# Designing a nanobody against MoaE

The target is the molybdenum cofactor biosynthesis protein MoaE from Chloroflexota.

Target sequence: MIQITPELVSPELIIDKVRKDDYGAIVSFIGTVRNISQGRKVAFLEIETCEEKAEAKLHQIVSEVNQKWQLQDIVICRRIGKLEVGEIALVIAVAAPHRQEAFQACQYVVDSLKQGGVTTEKEIYETDENPARS

Starting nanobody, numbered sequentially along the chain: QVQLQESGGGLVQPGGSLRLSCAASGSTSSIYWMGWYRQVPGKERELVATISRRGYEYFADSARGRFTISRGNAKNTVYLQMNNLKPEDTAVYYCWSATRRIPYSETWGQGTQVTVSS

Folding the sequences together gives this model.
Amino acid sequence: MIQITPELVSPELIIDKVRKDDYGAIVSFIGTVRNISQGRKVAFLEIETCEEKAEAKLHQIVSEVNQKWQLQDIVICRRIGKLEVGEIALVIAVAAPHRQEAFQACQYVVDSLKQGGVTTEKEIYETDENPARS
Amino acid sequence: QVQLQESGGGLVQPGGSLRLSCAASGSTSSIYWMGWYRQVPGKERELVATISRRGYEYFADSARGRFTISRGNAKNTVYLQMNNLKPEDTAVYYCWSATRRIPYSETWGQGTQVTVSS
Repeated sequence: MIQITPELVSPELIIDKVRKDDYGAIVSFIGTVRNISQGRKVAFLEIETCEEKAEAKLHQIVSEVNQKWQLQDIVICRRIGKLEVGEIALVIAVAAPHRQEAFQACQYVVDSLKQGGVTTEKEIYETDENPARS
Repeated sequence: QVQLQESGGGLVQPGGSLRLSCAASGSTSSIYWMGWYRQVPGKERELVATISRRGYEYFADSARGRFTISRGNAKNTVYLQMNNLKPEDTAVYYCWSATRRIPYSETWGQGTQVTVSS
């Protein structure tokens, strides 16, 4: 399953979608907005995308995981729009019979998303426009 | 419920062409993505090409440049035009459809055999 949404994302609901009785492992990755990046204080994260291009790329990533690990129960949920510090930006859940496939497949999805082509992320920093913001 | 019915598979010589068709029936208003996956025995399905309701097309590297995809006027039919076919294109081709939003749902056709052989 894939989803791109401006709405808040629940890791618990996402993980529950991949549970089946014949799976012995679930691995999840949760990406959040950090408060400091590149030595600067982050005000918020802006995430933009062409949703159809991003969805098509997500379909391809899932197909690649299916081919490499024979796994089909994968959820990728990507939040877009304006995200505050500490908010969840990405949830991945991979279910497998055993832990090694679940870890490897989850890592592959994360690495594939970081290669780009899914979203554009812009960290907006606190600027000198507010030097007396205390 | 959505049901998918493929047609147009068959035997073709290397360099030849085939056109696959798929018709969706049932609760088709929720379908956003349609497309084609293929499966070689002993392997899982792999994506070939997909098309959104709005006409955004995506091709796997193996299909790009040789295959084209289109949707019919009512958006309930998808076509895969396969040109310059090679022996490695031999597979069962499955029509696929998906919703866009939660609840996410996928539907698969029964498959149609494509064989590229001299």

Every structure and binding outcome described here is computed, not measured by experiment.

## The CDR2 and CDR3 loops

If trial 1 introduces leucine in place of the binder's Arg54, isoleucine in place of Arg101 and phenylalanine in place of Tyr104, we see far looser predicted binding. In the starting design, CDR2's Arg54 rests against target Glu52, while in CDR3, Arg101 forms a salt bridge with target Glu51 and Tyr104 touches target Met1. The variant has no reliable pose from which to read new contacts. Removing positive charge beside an acidic surface may be costly, but the mutations cannot be judged separately. The starting sequence remains the working design.

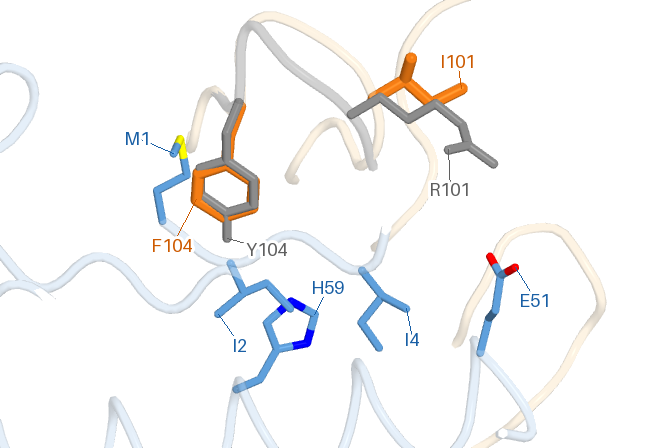
Binder Ile101 and Phe104 are laid onto the starting pose near target Met1, Glu51 and His59, with old side chains gray, new ones orange and target residues blue. Dashes in these pictures mark polar contacts in a single prediction; some don't hold up in repeat predictions, and the text doesn't count them.

Trial 2 models glutamate in place of the binder's Tyr58, which appears to impair binding severely. The CDR2 tyrosine lies against target Ala56 and Gln60, whereas the variant cannot be placed with confidence. Glutamate gives up a broad ring and brings negative charge toward an already acidic helix, and either could explain the result.

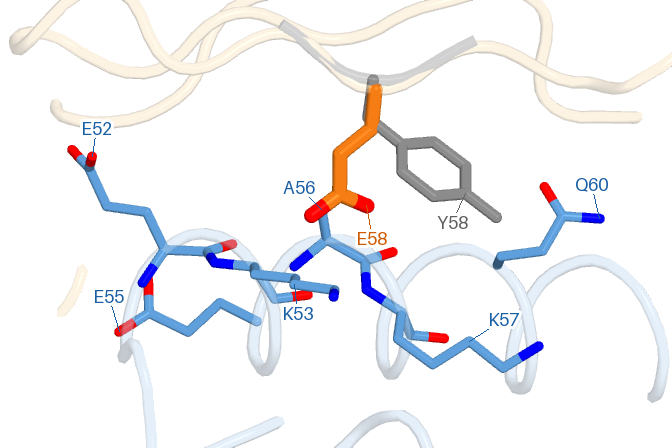
Glutamate replaces binder Tyr58 near target Glu55, Ala56 and Gln60.

Carrying alanine in place of Arg100, the binder in trial 3 is predicted to bind far worse than the working design. This CDR3 arginine forms salt bridges with target Glu51 and Glu55 and also lies against the latter. Alanine has neither the reach nor the charge to do so, and no convincing complex emerges. Since nothing else changes, Arg100 is probably an anchor.

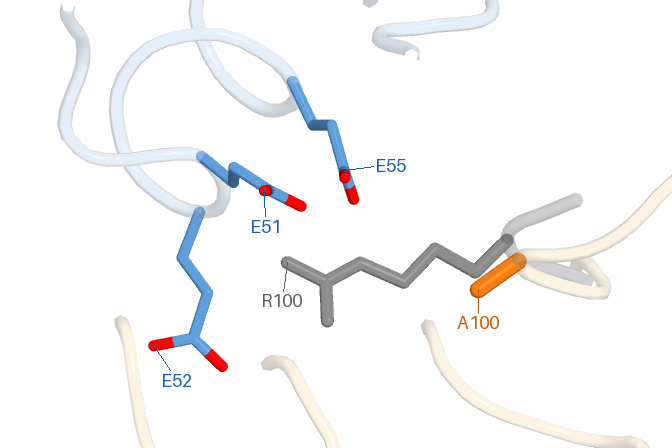
Alanine replaces binder Arg100 beside target Glu51, Glu52 and Glu55.

In trial 4, glutamate in place of the binder's Pro103 is beneficial for predicted binding. Neither residue makes a persistent contact with the target, so direct interactions do not explain the gain. Releasing proline's constraint on the backbone may let CDR3 settle differently. Glu103 enters the working design, where the neighbouring Tyr104 now touches target Ile2 as well as Met1 and hydrogen-bonds to target His59.

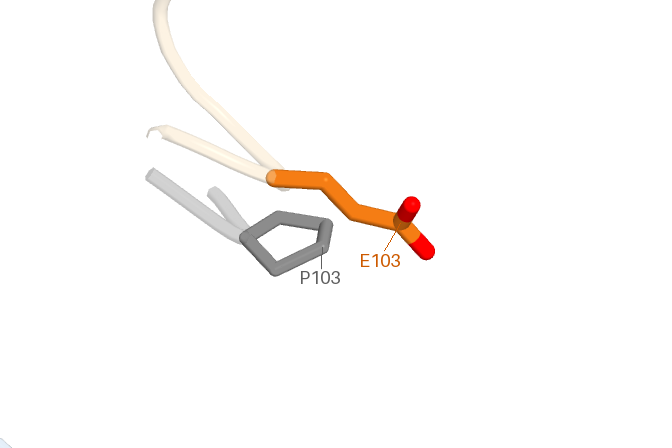
Glutamate replaces binder Pro103, with no target residue close enough to be drawn.

## The interface tyrosines

With phenylalanine in place of Tyr32, threonine in place of Tyr58 and lysine in place of Arg101, the binder in trial 5 appears to bind much less tightly, and its modelled position is uncertain. Tyr32, in CDR1, both leans on target Glu52 and hydrogen-bonds to it. Phenylalanine keeps the ring but lacks the hydroxyl. Threonine offers less surface to target Ala56 and Gln60, and lysine has a shorter reach toward target Glu51. Any of these could contribute, so the working design is unchanged.

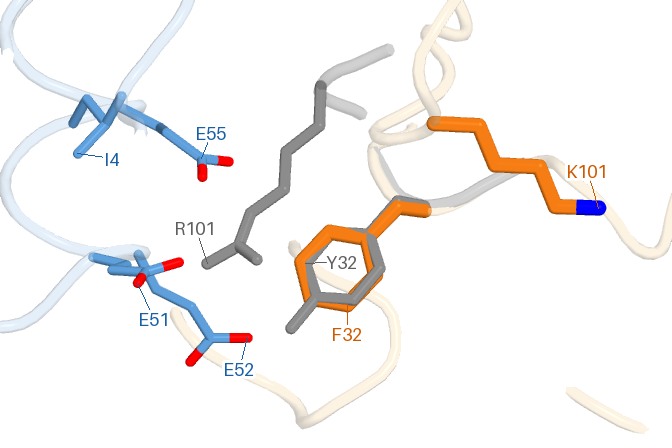
Binder Lys101 and Phe32 are shown with target Glu51, Glu52 and Glu55.

Trial 6 puts histidine in place of the binder's Tyr32, tyrosine in place of Arg100 and leucine in place of Tyr104, a combination that is strongly detrimental to computed binding. No dependable pose results. Tyr100 cannot form salt bridges, Leu104 has no hydroxyl to offer target His59, and His32 may fall short of target Glu52. The outcome fits a need for Arg100 without isolating it.

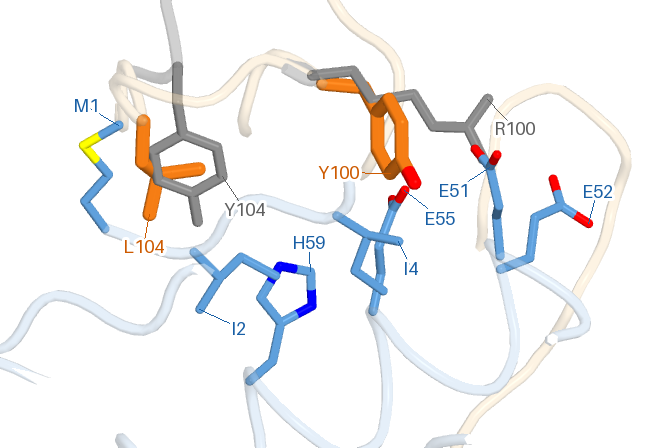
Binder Tyr100 and Leu104 are shown with target Met1, Glu51, Glu55 and His59.

If we introduce asparagine in place of the binder's Tyr58 in trial 7, predicted binding becomes looser. Asn58 still touches target Ala56 but no longer reaches Gln60. Elsewhere, the backbone of binder Ile102 gains a hydrogen bond to target Gln3, apparently too little to compensate. This neutral side chain is better tolerated than glutamate was, suggesting that charge added to the damage in trial 2. The working design keeps Tyr58.

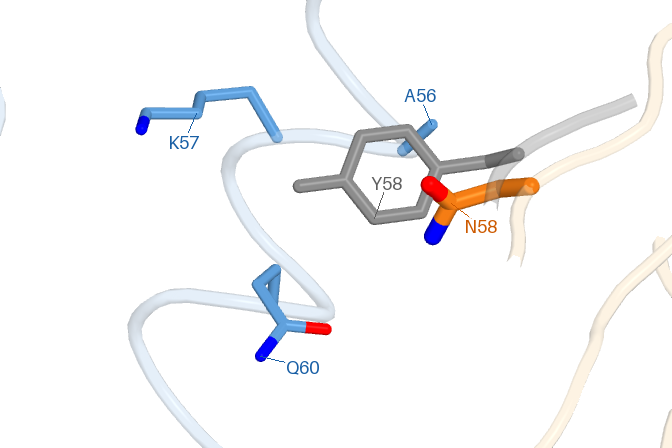
Asparagine replaces binder Tyr58 beside target Ala56, Lys57 and Gln60.

## The residues facing the target's acidic helix

Trial 8 models serine in place of the binder's Tyr32, arginine in place of Trp33 and histidine in place of Tyr56, and binding appears greatly impaired. Trp33, in CDR1, spreads across target Glu52, Glu55, Ala56 and His59 and hydrogen-bonds to Glu55. Tyr56, in CDR2, covers target Glu52 and Lys53. The variant finds no credible placement. Arginine might seem suited to the glutamates, but its charge probably cannot make up for so much lost aromatic surface.

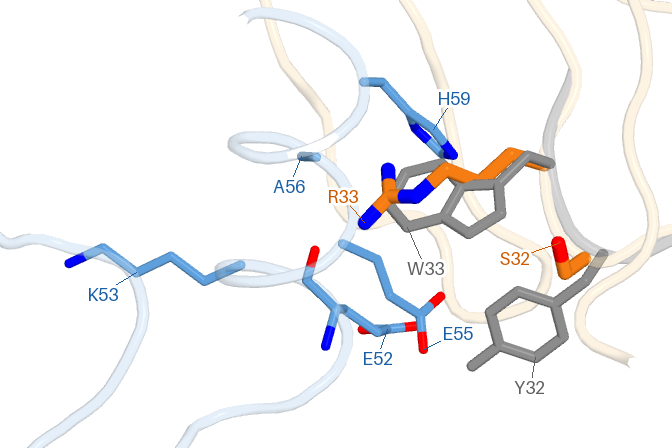
Binder Arg33 and Ser32 are shown with target Glu52, Glu55, Ala56 and His59.

Carrying arginine in place of Trp33, lysine in place of Arg54 and serine in place of Arg100, the binder in trial 9 is expected to bind far worse than the working design. Arg54 only grazes target Glu52 at this stage, so the other mutations are likelier causes. They remove the indole lying on the helix and the salt bridges to target Glu51 and Glu55. An arginine at position 33 does not rescue the complex, whose arrangement is left unresolved.

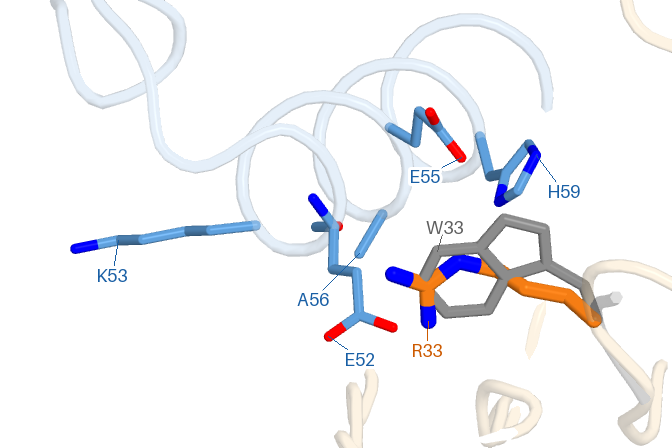
Arginine replaces binder Trp33 over target Glu52, Glu55, Ala56 and His59.

In trial 10, histidine in place of the binder's Tyr58, asparagine in place of Trp96 and lysine in place of Arg100 are together very harmful to predicted binding. The smaller side chains take surface away from target Ala56 and Gln60 and from His59, against which CDR3's Trp96 rests. Lysine keeps the charge but lacks arginine's forked guanidinium group, which suits neighbouring carboxylates. With several mutations and no trustworthy pose, we cannot tell whether lysine alone would serve.

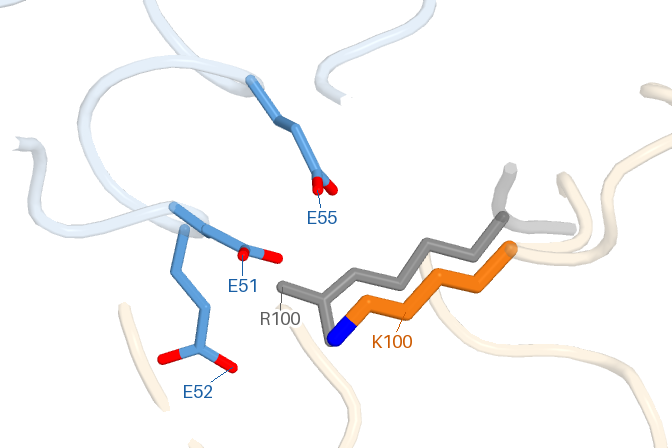
Lysine replaces binder Arg100 beside target Glu51, Glu52 and Glu55.

With alanine in place of Tyr32, tyrosine in place of Trp33 and serine in place of Arg101, the binder in trial 11 appears to bind far less tightly and has no well-defined position on the target. Ala32 cannot supply the side-chain hydrogen bond to target Glu52, and Ser101 cannot form a salt bridge with Glu51. Tyr33 remains aromatic but differs from tryptophan in size and donor position. These changes probably loosen the hold on the helix collectively.

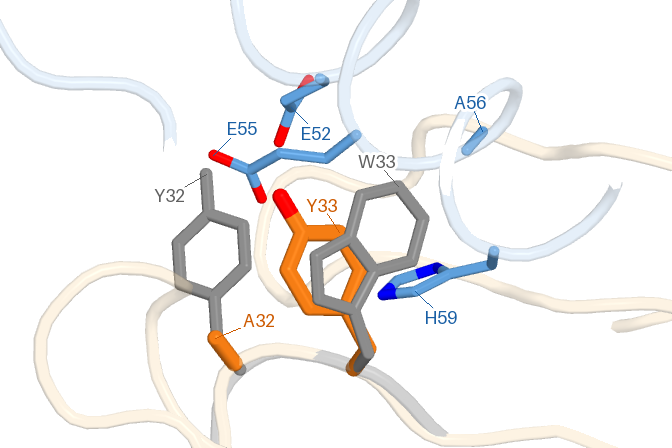
Binder Tyr33 and Ala32 are shown with target Glu52, Glu55, Ala56 and His59.

Trial 12 puts glycine in place of the binder's Tyr32, phenylalanine in place of Tyr56 and tryptophan in place of Tyr104, and the set is highly detrimental to modelled binding. No reliable complex is found. Glycine removes an entire side chain from target Glu52, and Phe56 lacks a hydroxyl beside that same charged patch. Trp104 may be too bulky for the space by target Met1, Ile2 and His59. The working design still differs from the start only by Glu103.

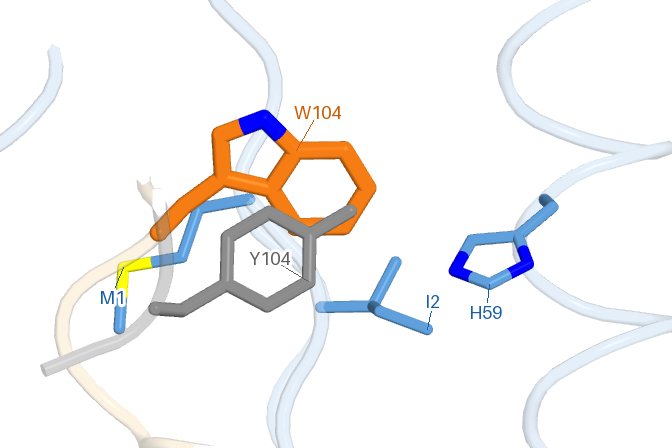
Tryptophan replaces binder Tyr104 near target Met1, Ile2 and His59.

## The loop positions around target Glu52 and Met1

If trial 13 introduces glycine in place of the binder's Arg54, asparagine in place of Tyr58 and proline in place of Thr99, we see tighter predicted binding. Gly54, like the arginine, only brushes target Glu52, and Asn58 again keeps target Ala56 while giving up Gln60. In CDR3, Pro99 rests on target Met1, whereas threonine had no lasting contact.

Other contacts shift too. Binder Ile102 gains contact with target Met1 and a backbone hydrogen bond to Gln3, and the binder's framework Glu44 settles against target Gln72. Binder Arg101 loses its salt bridge to target Glu51, and Tyr104 leaves target Met1 and Ile2. Because Asn58 alone was unfavorable, the gain presumably comes from Gly54, Pro99 or the combination, perhaps through a reshaped CDR3. All three mutations enter the working design.

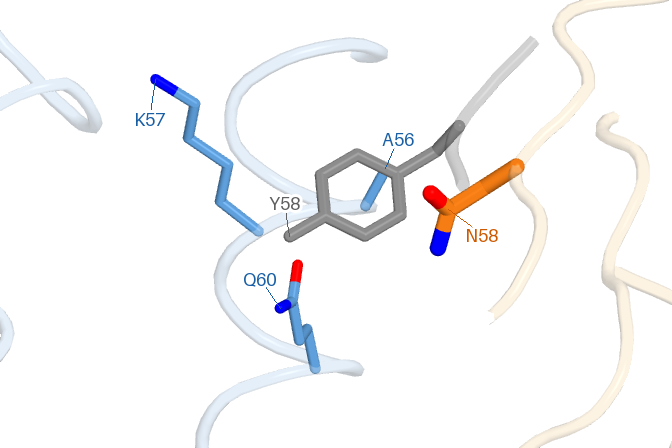
Asparagine replaces binder Tyr58 near target Ala56, Lys57 and Gln60.

Trial 14 models serine in place of the binder's Arg100, which appears to impair binding drastically. Serine is too short and lacks the charge to maintain the salt bridges to target Glu51 and Glu55, and the pose becomes uncertain. As with alanine, the single mutation points to a dependence on this arginine, which persists after the shifts in CDR3.

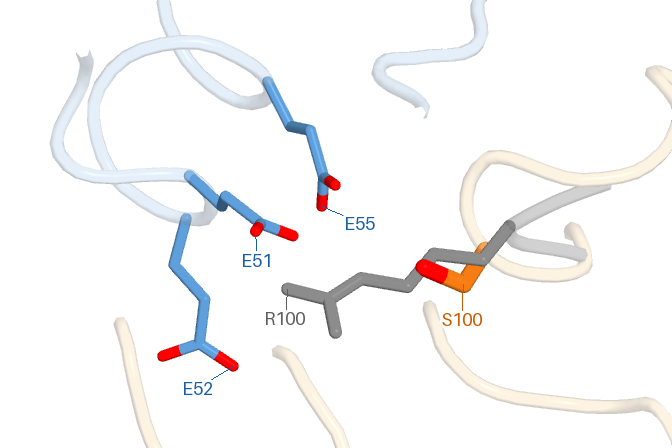
Serine replaces binder Arg100 beside target Glu51, Glu52 and Glu55.

Carrying tyrosine in place of Gly54, the binder in trial 15 is predicted to bind far worse than the working design. Glycine hardly meets target Glu52 and the variant has no dependable pose, so contacts offer little explanation. Arginine was accommodated here earlier, which argues against size alone. A rigid ring may fit poorly, or the present loop may rely on glycine's backbone freedom.

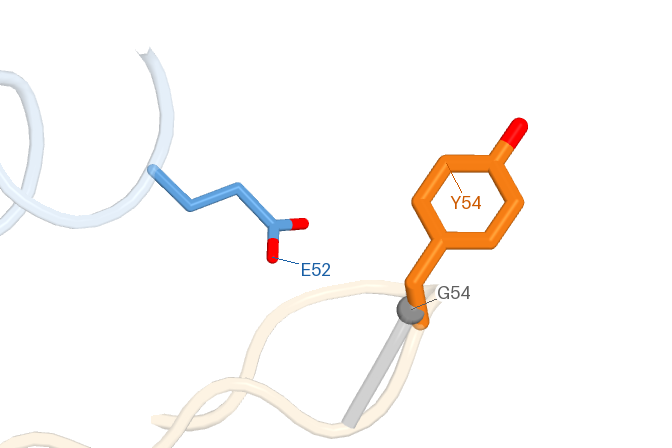
Tyrosine replaces binder Gly54 near target Glu52.

In trial 16, lysine in place of the binder's Tyr32, asparagine in place of Tyr56 and isoleucine in place of Ser105 are very harmful to computed binding. CDR3's Ser105 only skims target Met1 and Lys17, whereas the tyrosines enclose target Glu52, with Tyr56 also covering Lys53 and Ala56. Lysine could in principle pair with the glutamate, yet no convincing complex forms. Loss of the rings is a plausible cause, though an effect of Ile105 cannot be excluded.

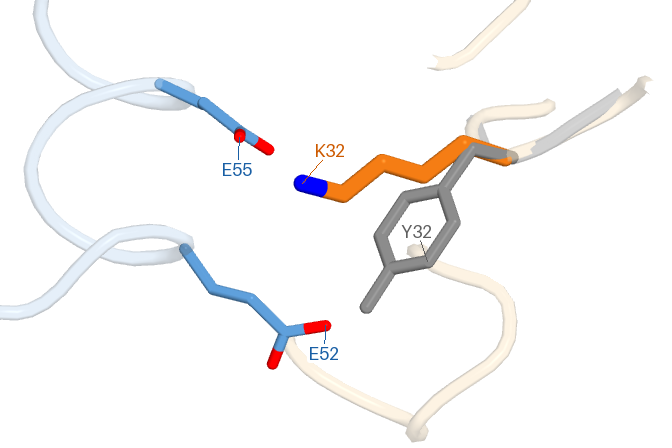
Lysine replaces binder Tyr32 beside target Glu52 and Glu55.

## What the target asks of a binder

The best design is that of trial 13, carrying Gly54, Asn58, Pro99 and Glu103. It has a confidently modelled interface and is predicted to bind far better than the start.

Final sequence: QVQLQESGGGLVQPGGSLRLSCAASGSTSSIYWMGWYRQVPGKERELVATISRGGYENFADSARGRFTISRGNAKNTVYLQMNNLKPEDTAVYYCWSAPRRIEYSETWGQGTQVTVSS

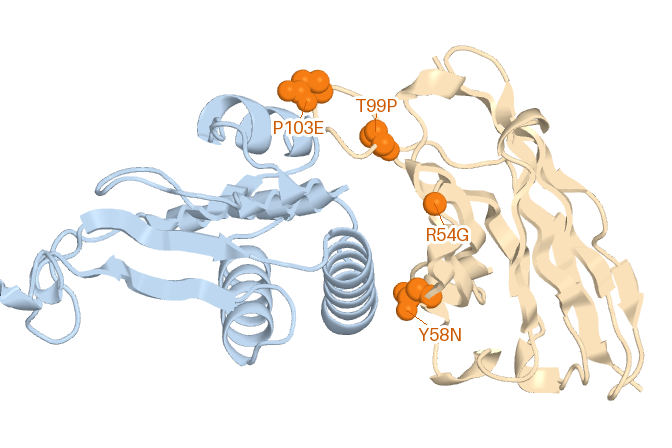
The final complex shows the target in pale blue and the binder in pale orange, with side chains that differ from the start as orange spheres.

The predictions favor a binder that meets the acidic helix with a long positive side chain and broad aromatic ones. The clearest preference is for Arg100, bridging target Glu51 and Glu55. Binder Trp33 lies along the helix, Tyr32 and Ser52 hydrogen-bond to target Glu52, Tyr56 covers Glu52 through Ala56, and Trp96 meets target His59. These rings are worth keeping, although they were only replaced in combinations. Binder framework residues 44 to 47, never mutated, extend the interface toward target Ser63, Gln67 and Gln72.

Near the target's N-terminus, the models favor nonpolar contact and backbone hydrogen bonds. Binder Pro99 and Ile102 rest on target Met1, and Ile102 also reaches target Leu13 and Ile14 while its backbone bonds to Gln3 and Lys17. In the final model, binder Glu103 touches target Leu13 and Arg101 pairs with target Glu7, so that arginine's original partner seems dispensable.

The predictions argue against small neutral residues at binder position 100, glutamate at 58, tyrosine at 54 and stripping several rings from the helix at once. They favor keeping that core while adjusting the loops around it, with glutamate rather than proline at 103, and with Asn58 accepted only in company with Gly54 and Pro99.